The target is MmeI, a type IIL restriction-modification enzyme from Limosilactobacillus, and the chain used here may be just one domain of it. The site spans several helices and nearby loops, with both charged and nonpolar side chains.

Target sequence: IASDALLVLPNANLFIFGLLNSSVHNSWMRTVCGRLKSDYRYSSSIYSNLPWPDNITDEQRHKVESTAKEIIDARKLYPNASLADLYNPLTMPIELRKAHNKNDKVILKLYGLKPSTMEHDIVKNLFTRYHKMMSK

The starting design is a helical minibinder of 88 residues: QSEEEENLASGLVRFLSALGYGSEDMTSEDFLENLENEDFRKMTKKLLRKAIKALEKQLKKSSSDEDREVLEEEIAQYRNLLSFVERQ

Predicted structure:
């Protein structure tokens, strides 16, 4: 299961978990995979190309770690539910919705985006950052 | 407008994909073309109404302002998606 695999990664920590389980990351992955209509393999190279937020303070890091932990704890409240059930819009429990909502807002703020920012504008921001990374 | 339509179409793709319908590589344009199909449109509306109803049940059971705020925001998002599909 994707969430359990992320918890076992050597460099995986709560900060990375929060980033990878956010609307920002999911918007990036959907855009990269959807544009080519191909056998996109989720790989470390795709993961490595995600533009990261700059100059993360200790306070910002701790906030993400806290919301990431809330996601993990919310999943654990339902140990008999499959991940498919937990992430199905018809059956997703309120604790998990709330935890993701909080985490998404914290991650959006790291990118300088409003908490209401929708996928199109998230992706626009990420491509701007990506291009700046490449144009050095 | 174009950006609003892209966001709504993307939201619908995410919703349907999470329910096991559609493909992860479906573009917003692909989805908009599928909405021209009456059966696909009817199915999409039915699923959105079911999701709204499920959220409304959670809202009635909620005991905290924080939970209610989260649920109301999501209900509003799904109602926007439903309204978009109804205009097609």
């Amino acid at each position: 299961i994707a969430s359990d695999a992320l918890l076992v990664l050597p460099n995986a920590n709560l900060f990375i978990f929060g980033l990878l389980n956010s609307s920002v990351h999911n918007s990036w992955m959907r855009t990269v995979c959807g544009r080519l209509k191909s056998d996109y393999r989720y790989s470390s190279s795709i993961y490595s190309n995600l533009p990261w937020p700059d100059n993360i303070t200790d306070e910002q890091r701790h906030k993400v770690e806290s919301t990431a932990k809330e996601i993990i704890d919310a999943r654990k409240l339902y140990p008999n539910a499959s991940l498919a059930d937990l992430y199905n819009p018809l059956t997703m429990p309120i604790e998990l919705r709330k935890a993701h909502n909080k985490n998404d807002k914290v991650i959006l703020k790291l990118y300088g985006l409003k908490p209401s920012t929708m996928e199109h504008d998230i992706v626009k921001n990420l491509f701007t950052r990506y291009h700046k990374m490449m144009s050095k | 407008q174009s950006e609003e339509e892209e966001n709504l179409a993307s939201g619908l793709v995410r919703f349907l994909s999470a329910l096991g319908y559609g493909s992860e590589d479906m573009t917003s344009e692909d989805f908009l073309e599928n909405l021209e199909n009456e059966d696909f449109r009817k199915m999409t509306k039915k699923l959105l109404r079911k999701a709204i109803k499920a959220l409304e049940k959670q809202l009635k059971k909620s005991s905290s302002d924080e939970d209610r705020e989260v649920l109301e925001e999501e209900i509003a998002q799904y109602r926007n998606l439903l309204s978009f599909v109804e205009r097609q």

All structures and binding outcomes here are computer predictions, not measurements. Each trial edits the template, meaning the best binder so far, and is compared with it.

Problem: Binder Ala51 in helix 3 grazes target Leu90, and Glu73 in helix 4 grazes target Asn101 and Lys105. Would A51N with E73Q be a gain or a loss for binding?

Solution: A large predicted loss, so the template stays. The variant has no reliable placement on the target. Polar asparagine may suit the leucine poorly, or the acid's charge may be missed, but the pair cannot be separated.

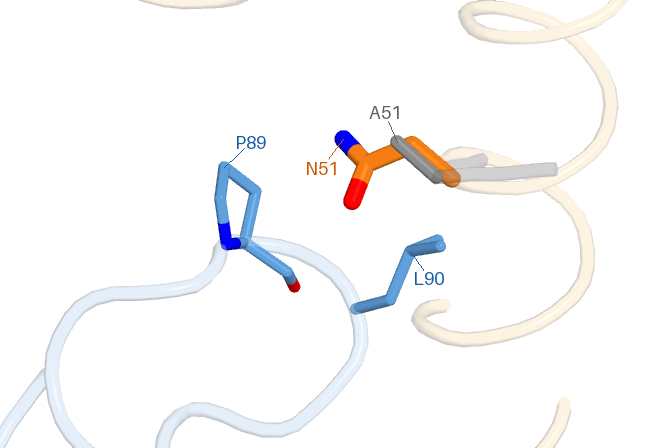
A51N near target Pro89 and Leu90, with the old side chain gray, the new one orange and target residues blue. These views use one predicted model apiece and draw its polar contacts as dashes; only those that persist from model to model count as bonds in the text.

Problem: In helix 1, binder Glu3 rests on target His120 near the like-charged Asp121, and Ala18 rests on target Pro89. With E3P and A18L, is binding tightened or loosened?

Solution: Tightened, by the look of the prediction, and both edits enter the template. Each position keeps its partner, while binder Glu6 and Gln58 gain hydrogen bonds to target His120 and Arg97, respectively. Less charge repulsion, fuller coverage of Pro89, or both could explain it.

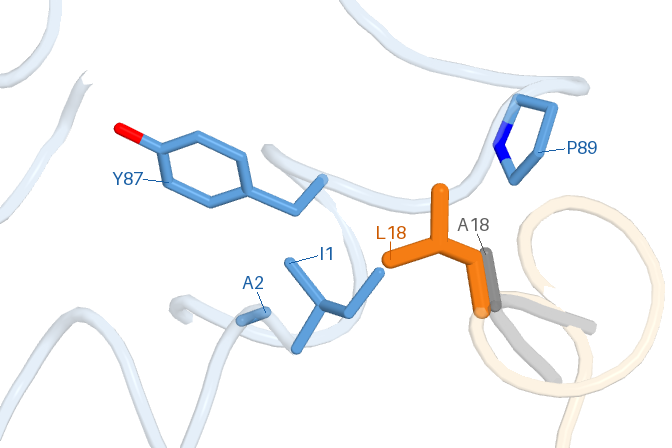
A18L with target Ile1, Ala2, Tyr87 and Pro89.

Problem: Binder Ala51 skims target Leu90, while Glu74 forms a salt bridge with target Arg97. Is binding enhanced by the A51V, E74Q variant?

Solution: No, it is greatly diminished in the model, and the template stands. Val51 reaches target Pro89 and Leu90, but Gln74 offers Arg97 a hydrogen bond without a charge. Binder Ala54 also leaves Leu90, and Gln58 releases Arg97. Crowding and the missing salt bridge are both plausible causes.

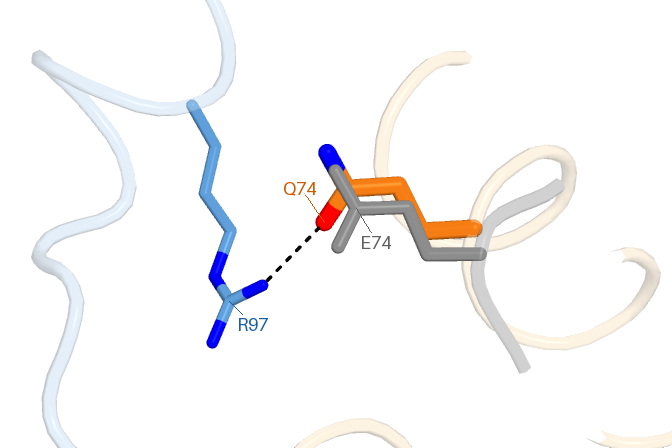
E74Q beside target Arg97.

Problem: Binder Leu19 in helix 1 lies against target Pro89 and Leu90. Would you expect L19A to destabilise the complex?

Solution: No, predicted stability stays about the same, as does the template. Ala19 only brushes target Asn88 and Pro89, but binder Lys50 and Ala51 now meet Leu90, perhaps compensating.

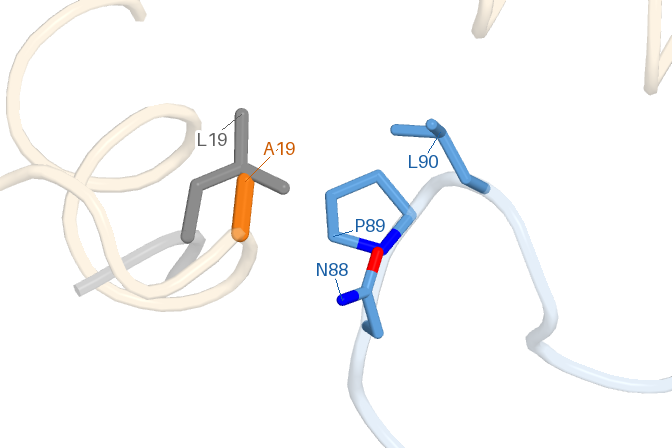
L19A with target Asn88, Pro89 and Leu90.

Problem: Binder Lys57 in helix 3 has no lasting contact with the target. Which direction does affinity move with K57N?

Solution: Nowhere much in the prediction, and the edit is not kept. Asparagine finds no partner either, which probably explains the indifference.

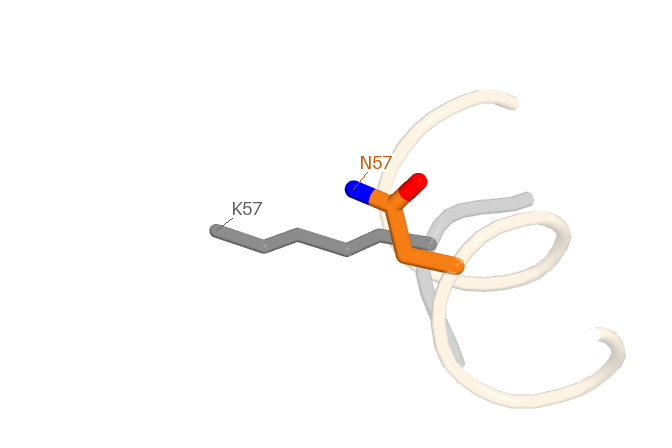
K57N, with no target residue near enough to draw.

Problem: Binder Asp25, in a loop, touches target Lys37, while Gln58 in helix 3 hydrogen-bonds to target Arg97 and the Met92 backbone. Would D25Q with Q58E be a gain or a loss?

Solution: A predicted loss, so neither is adopted. Gln25 still touches Lys37, but Glu58 loses steady contact. Glutamate cannot donate a hydrogen bond as glutamine does, which may matter here, though the loop edit could contribute.

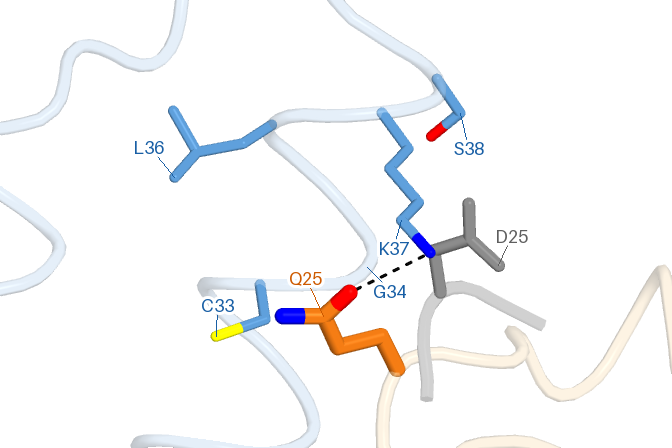
D25Q with target Cys33, Gly34, Leu36, Lys37 and Ser38.

Problem: Binder Asn7 in helix 1 sits against target Met118 and His120, hydrogen-bonding to the latter's backbone. With N7D, is binding tightened or loosened?

Solution: Tightened, the model suggests, and Asp7 joins the template. It keeps the backbone bond and adds one to the His120 side chain, which binder Glu6 gives up. Binder Ser10 also bonds to target Arg30. The carboxylate's hydrogen bonding seems to outweigh its closeness to the target's acidic Glu119.

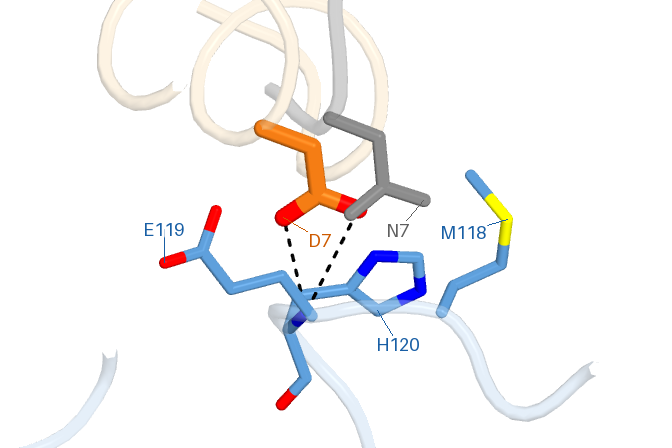
N7D with target Met118, Glu119 and His120.

Problem: Binder Glu24, in a loop, has no steady partner, and Glu66 in helix 4 leans on target Lys98. Is binding enhanced by E24Q with E66H?

Solution: No, predicted binding is diminished, and the template holds. Gln24 remains unpartnered and His66 stays on Lys98, but binder Val70 loses target Arg97 and Asn101. Removing negative charge may weaken attraction to this basic surface.

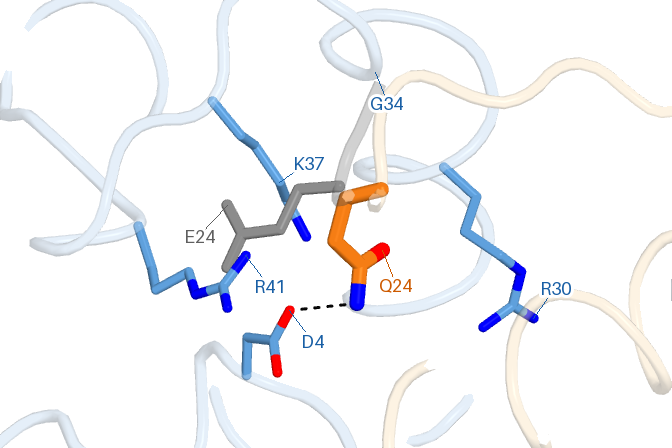
E24Q with target Asp4, Arg30, Gly34, Lys37 and Arg41, the old binder overlaid on the new pose.

Problem: In helix 1, binder Leu12 makes no steady target contact, while Leu19 covers target Pro89 and Leu90. Would you expect L12T with L19I to destabilise the complex?

Solution: No, the complex is predicted to be stabilised, and both edits are carried forward. Thr12 stays off the target, and Ile19 keeps the same partners. Binder Asp7 gains target Met118 and a bond to the Glu119 backbone, and binder Glu73 pairs with target Lys105, though Ser10 releases target Arg30. The binder may settle slightly differently, through either edit.

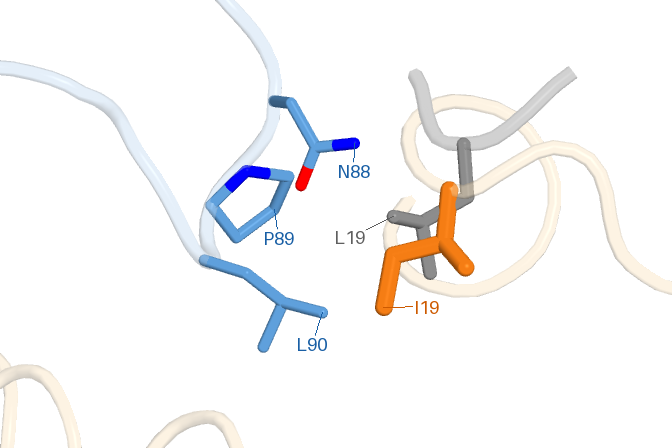
L19I with target Asn88, Pro89 and Leu90.

Problem: Binder Pro3 rests on target His120, and Ala54 in helix 3 on target Leu90. Which direction does affinity move with P3S and A54M?

Solution: Downward in the prediction, leaving the template unchanged. Ser3 still meets His120, but Met54 hardly reaches Leu90, and binder Ser10 loses its bond to target Glu119. Methionine may fit poorly, or proline's rigidity may be missed.

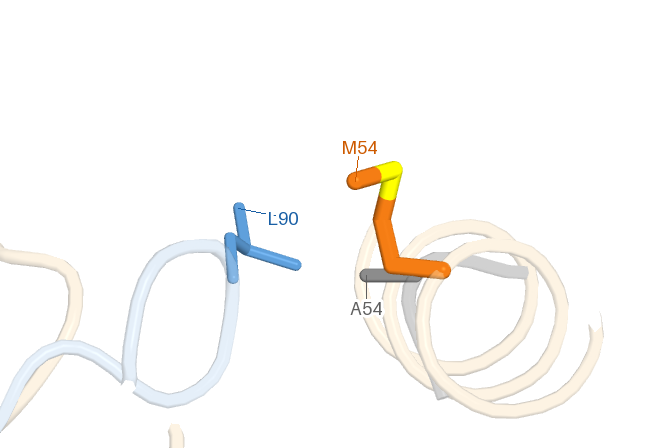
A54M beside target Leu90.

Problem: Binder Gln58 links the target's Met92 backbone and Arg97. Would Q58R be a gain or a loss?

Solution: A large predicted loss, and glutamine stays. Arg58 bonds to the backbone of target Thr91 and Met92 but brings positive charge close to Arg97. The binder shifts, with Ile19 leaving target Leu90 and Leu55 leaving Arg97. Repulsion and extra length are likely causes.

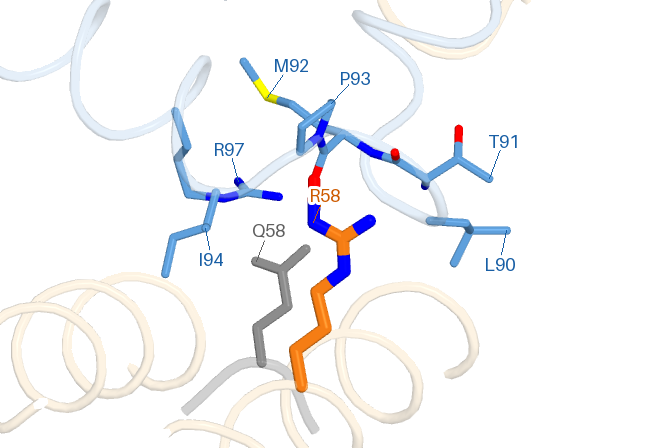
Q58R with target Leu90, Thr91, Met92, Pro93, Ile94 and Arg97.

Problem: Binder Asp7 engages target Met118, Glu119 and His120, while Tyr78 in helix 4 grazes target Pro89. With D7E and Y78F, is binding tightened or loosened?

Solution: Much loosened, by the look of the model, so both are dropped. Phe78 still grazes Pro89, but Glu7 loses His120 entirely, and binder Ser10 and Gln58 lose bonds to target Glu119 and Arg97. The longer acid may overshoot, although losing the tyrosine hydroxyl could also matter.

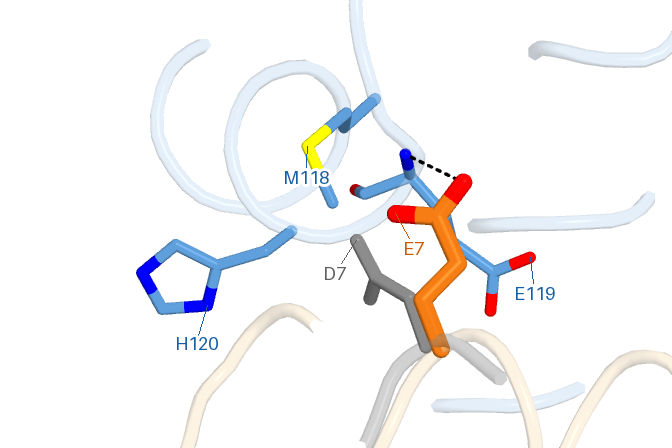
D7E with target Met118, Glu119 and His120.

Problem: Binder Leu71 in helix 4 nestles against target Ile94. Is binding enhanced by L71R?

Solution: No, predicted binding is severely diminished, and leucine remains. The model cannot place this variant with confidence. Arginine probably spoils a hydrophobic contact while adding positive charge near target Arg97.

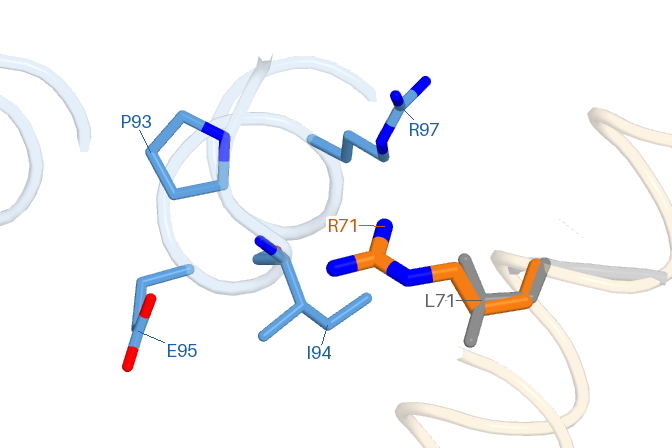
L71R with target Pro93, Ile94, Glu95 and Arg97, the variant overlaid on the earlier design's pose.

Problem: Binder Asp7 hydrogen-bonds to target His120 and the Glu119 backbone, and Leu18 lies on target Pro89. Would you expect D7N with L18A to destabilise the complex?

Solution: Yes, it is predicted to be destabilised, and the template stands. Asn7 keeps only the His120 backbone as a hydrogen-bond partner. Ala18 still touches Pro89, but binder Ile19 leaves target Leu90. This agrees with the earlier preference for aspartate, without isolating leucine's share.

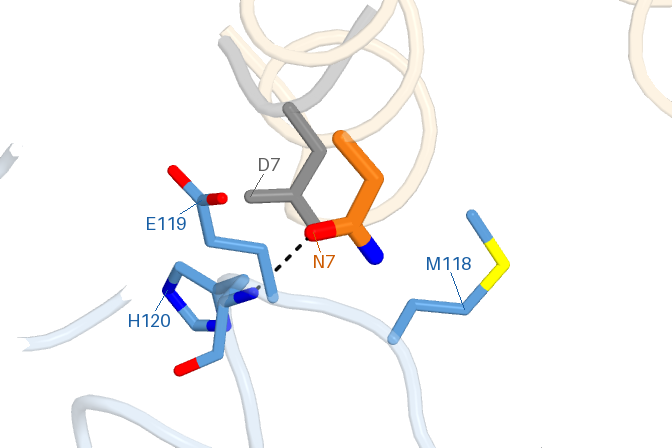
D7N with target Met118, Glu119 and His120.

Problem: Binder Glu6 in helix 1 now lacks a steady partner, while Asp67 in helix 4 touches target Ile94 and pairs with target Lys98. Which direction does affinity move with E6Y and D67E?

Solution: Predicted affinity stays roughly put, and neither edit is kept. Tyr6 finds no partner, and Glu67 retains Ile94 without the salt bridge, suggesting that this bridge adds little.

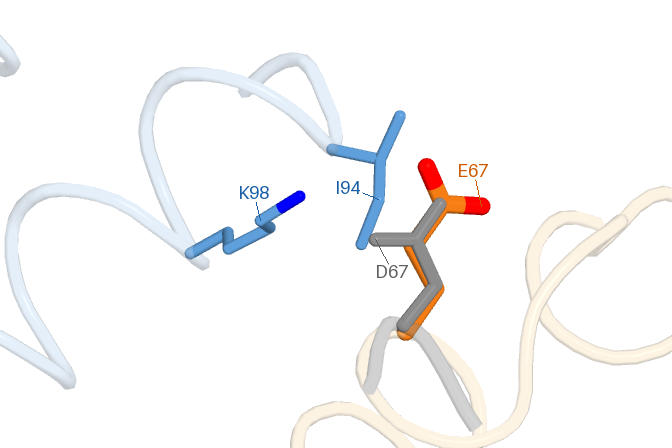
D67E with target Ile94 and Lys98.

Problem: Binder Asp25 now forms a salt bridge with target Lys37. Would D25E be a gain or a loss?

Solution: Neither one in the prediction, so aspartate stays. Glu25 only brushes Lys37, implying that this loop contact is dispensable.

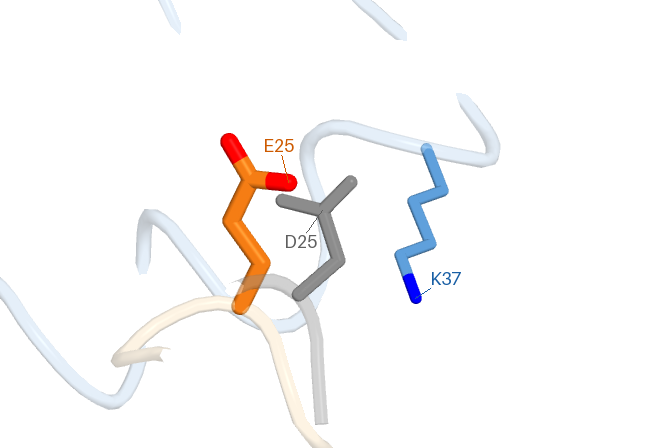
D25E beside target Lys37.

Problem: Binder Ser10 in helix 1 hydrogen-bonds to target Glu119. With S10K, is binding tightened or loosened?

Solution: Seemingly neither, as modelled, and serine is retained. Lys10 merely skims target Thr31 and Glu119. Favorable charge may offset the lost bond, but no salt bridge forms.

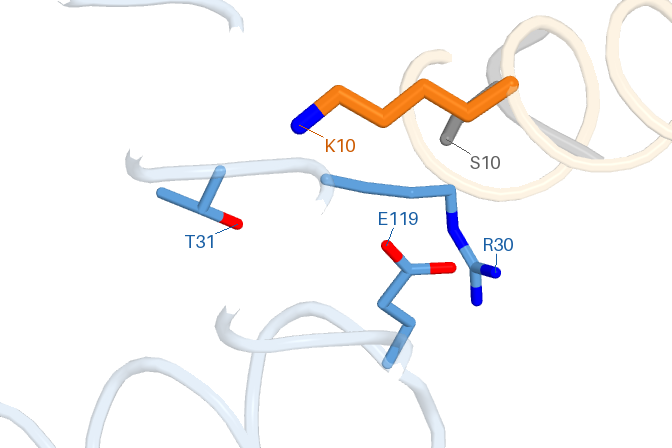
S10K with target Arg30, Thr31 and Glu119.

The best design carries E3P, N7D, L12T, A18L and L19I. Its interface is confidently modelled, and it is predicted to bind far better than the start.

Final sequence: QSPEEEDLASGTVRFLSLIGYGSEDMTSEDFLENLENEDFRKMTKKLLRKAIKALEKQLKKSSSDEDREVLEEEIAQYRNLLSFVERQ

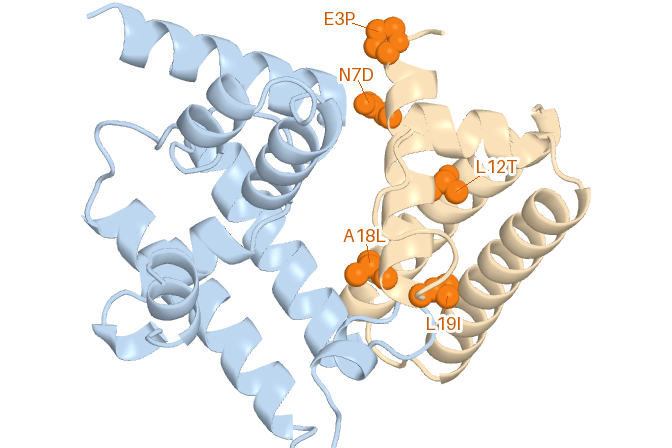
The final complex, with the target pale blue, the binder pale orange and side chains that differ from the start as orange spheres.

Against the target's Met118 to His120 stretch, the predictions favor aspartate at binder position 7, over asparagine and probably over glutamate. Around target Pro89 and Leu90, they favor nonpolar side chains, with Leu18 and Ile19 in the best design, although alanine is tolerated at 19. Small alanines look safest at 51 and 54, where larger residues were tried only alongside other edits.

The predictions also favor neutral Gln58 between the target's Met92 backbone and Arg97, hydrophobic Leu71 on target Ile94, and, less certainly, acids at binder positions 66, 73 and 74 facing the target helix that carries Arg97, Lys98 and Lys105. Binder positions 6, 10, 25, 57 and 67 tolerate the changes tried. The clearest thing to avoid is arginine at binder position 58 or 71, beside an already positive part of the target.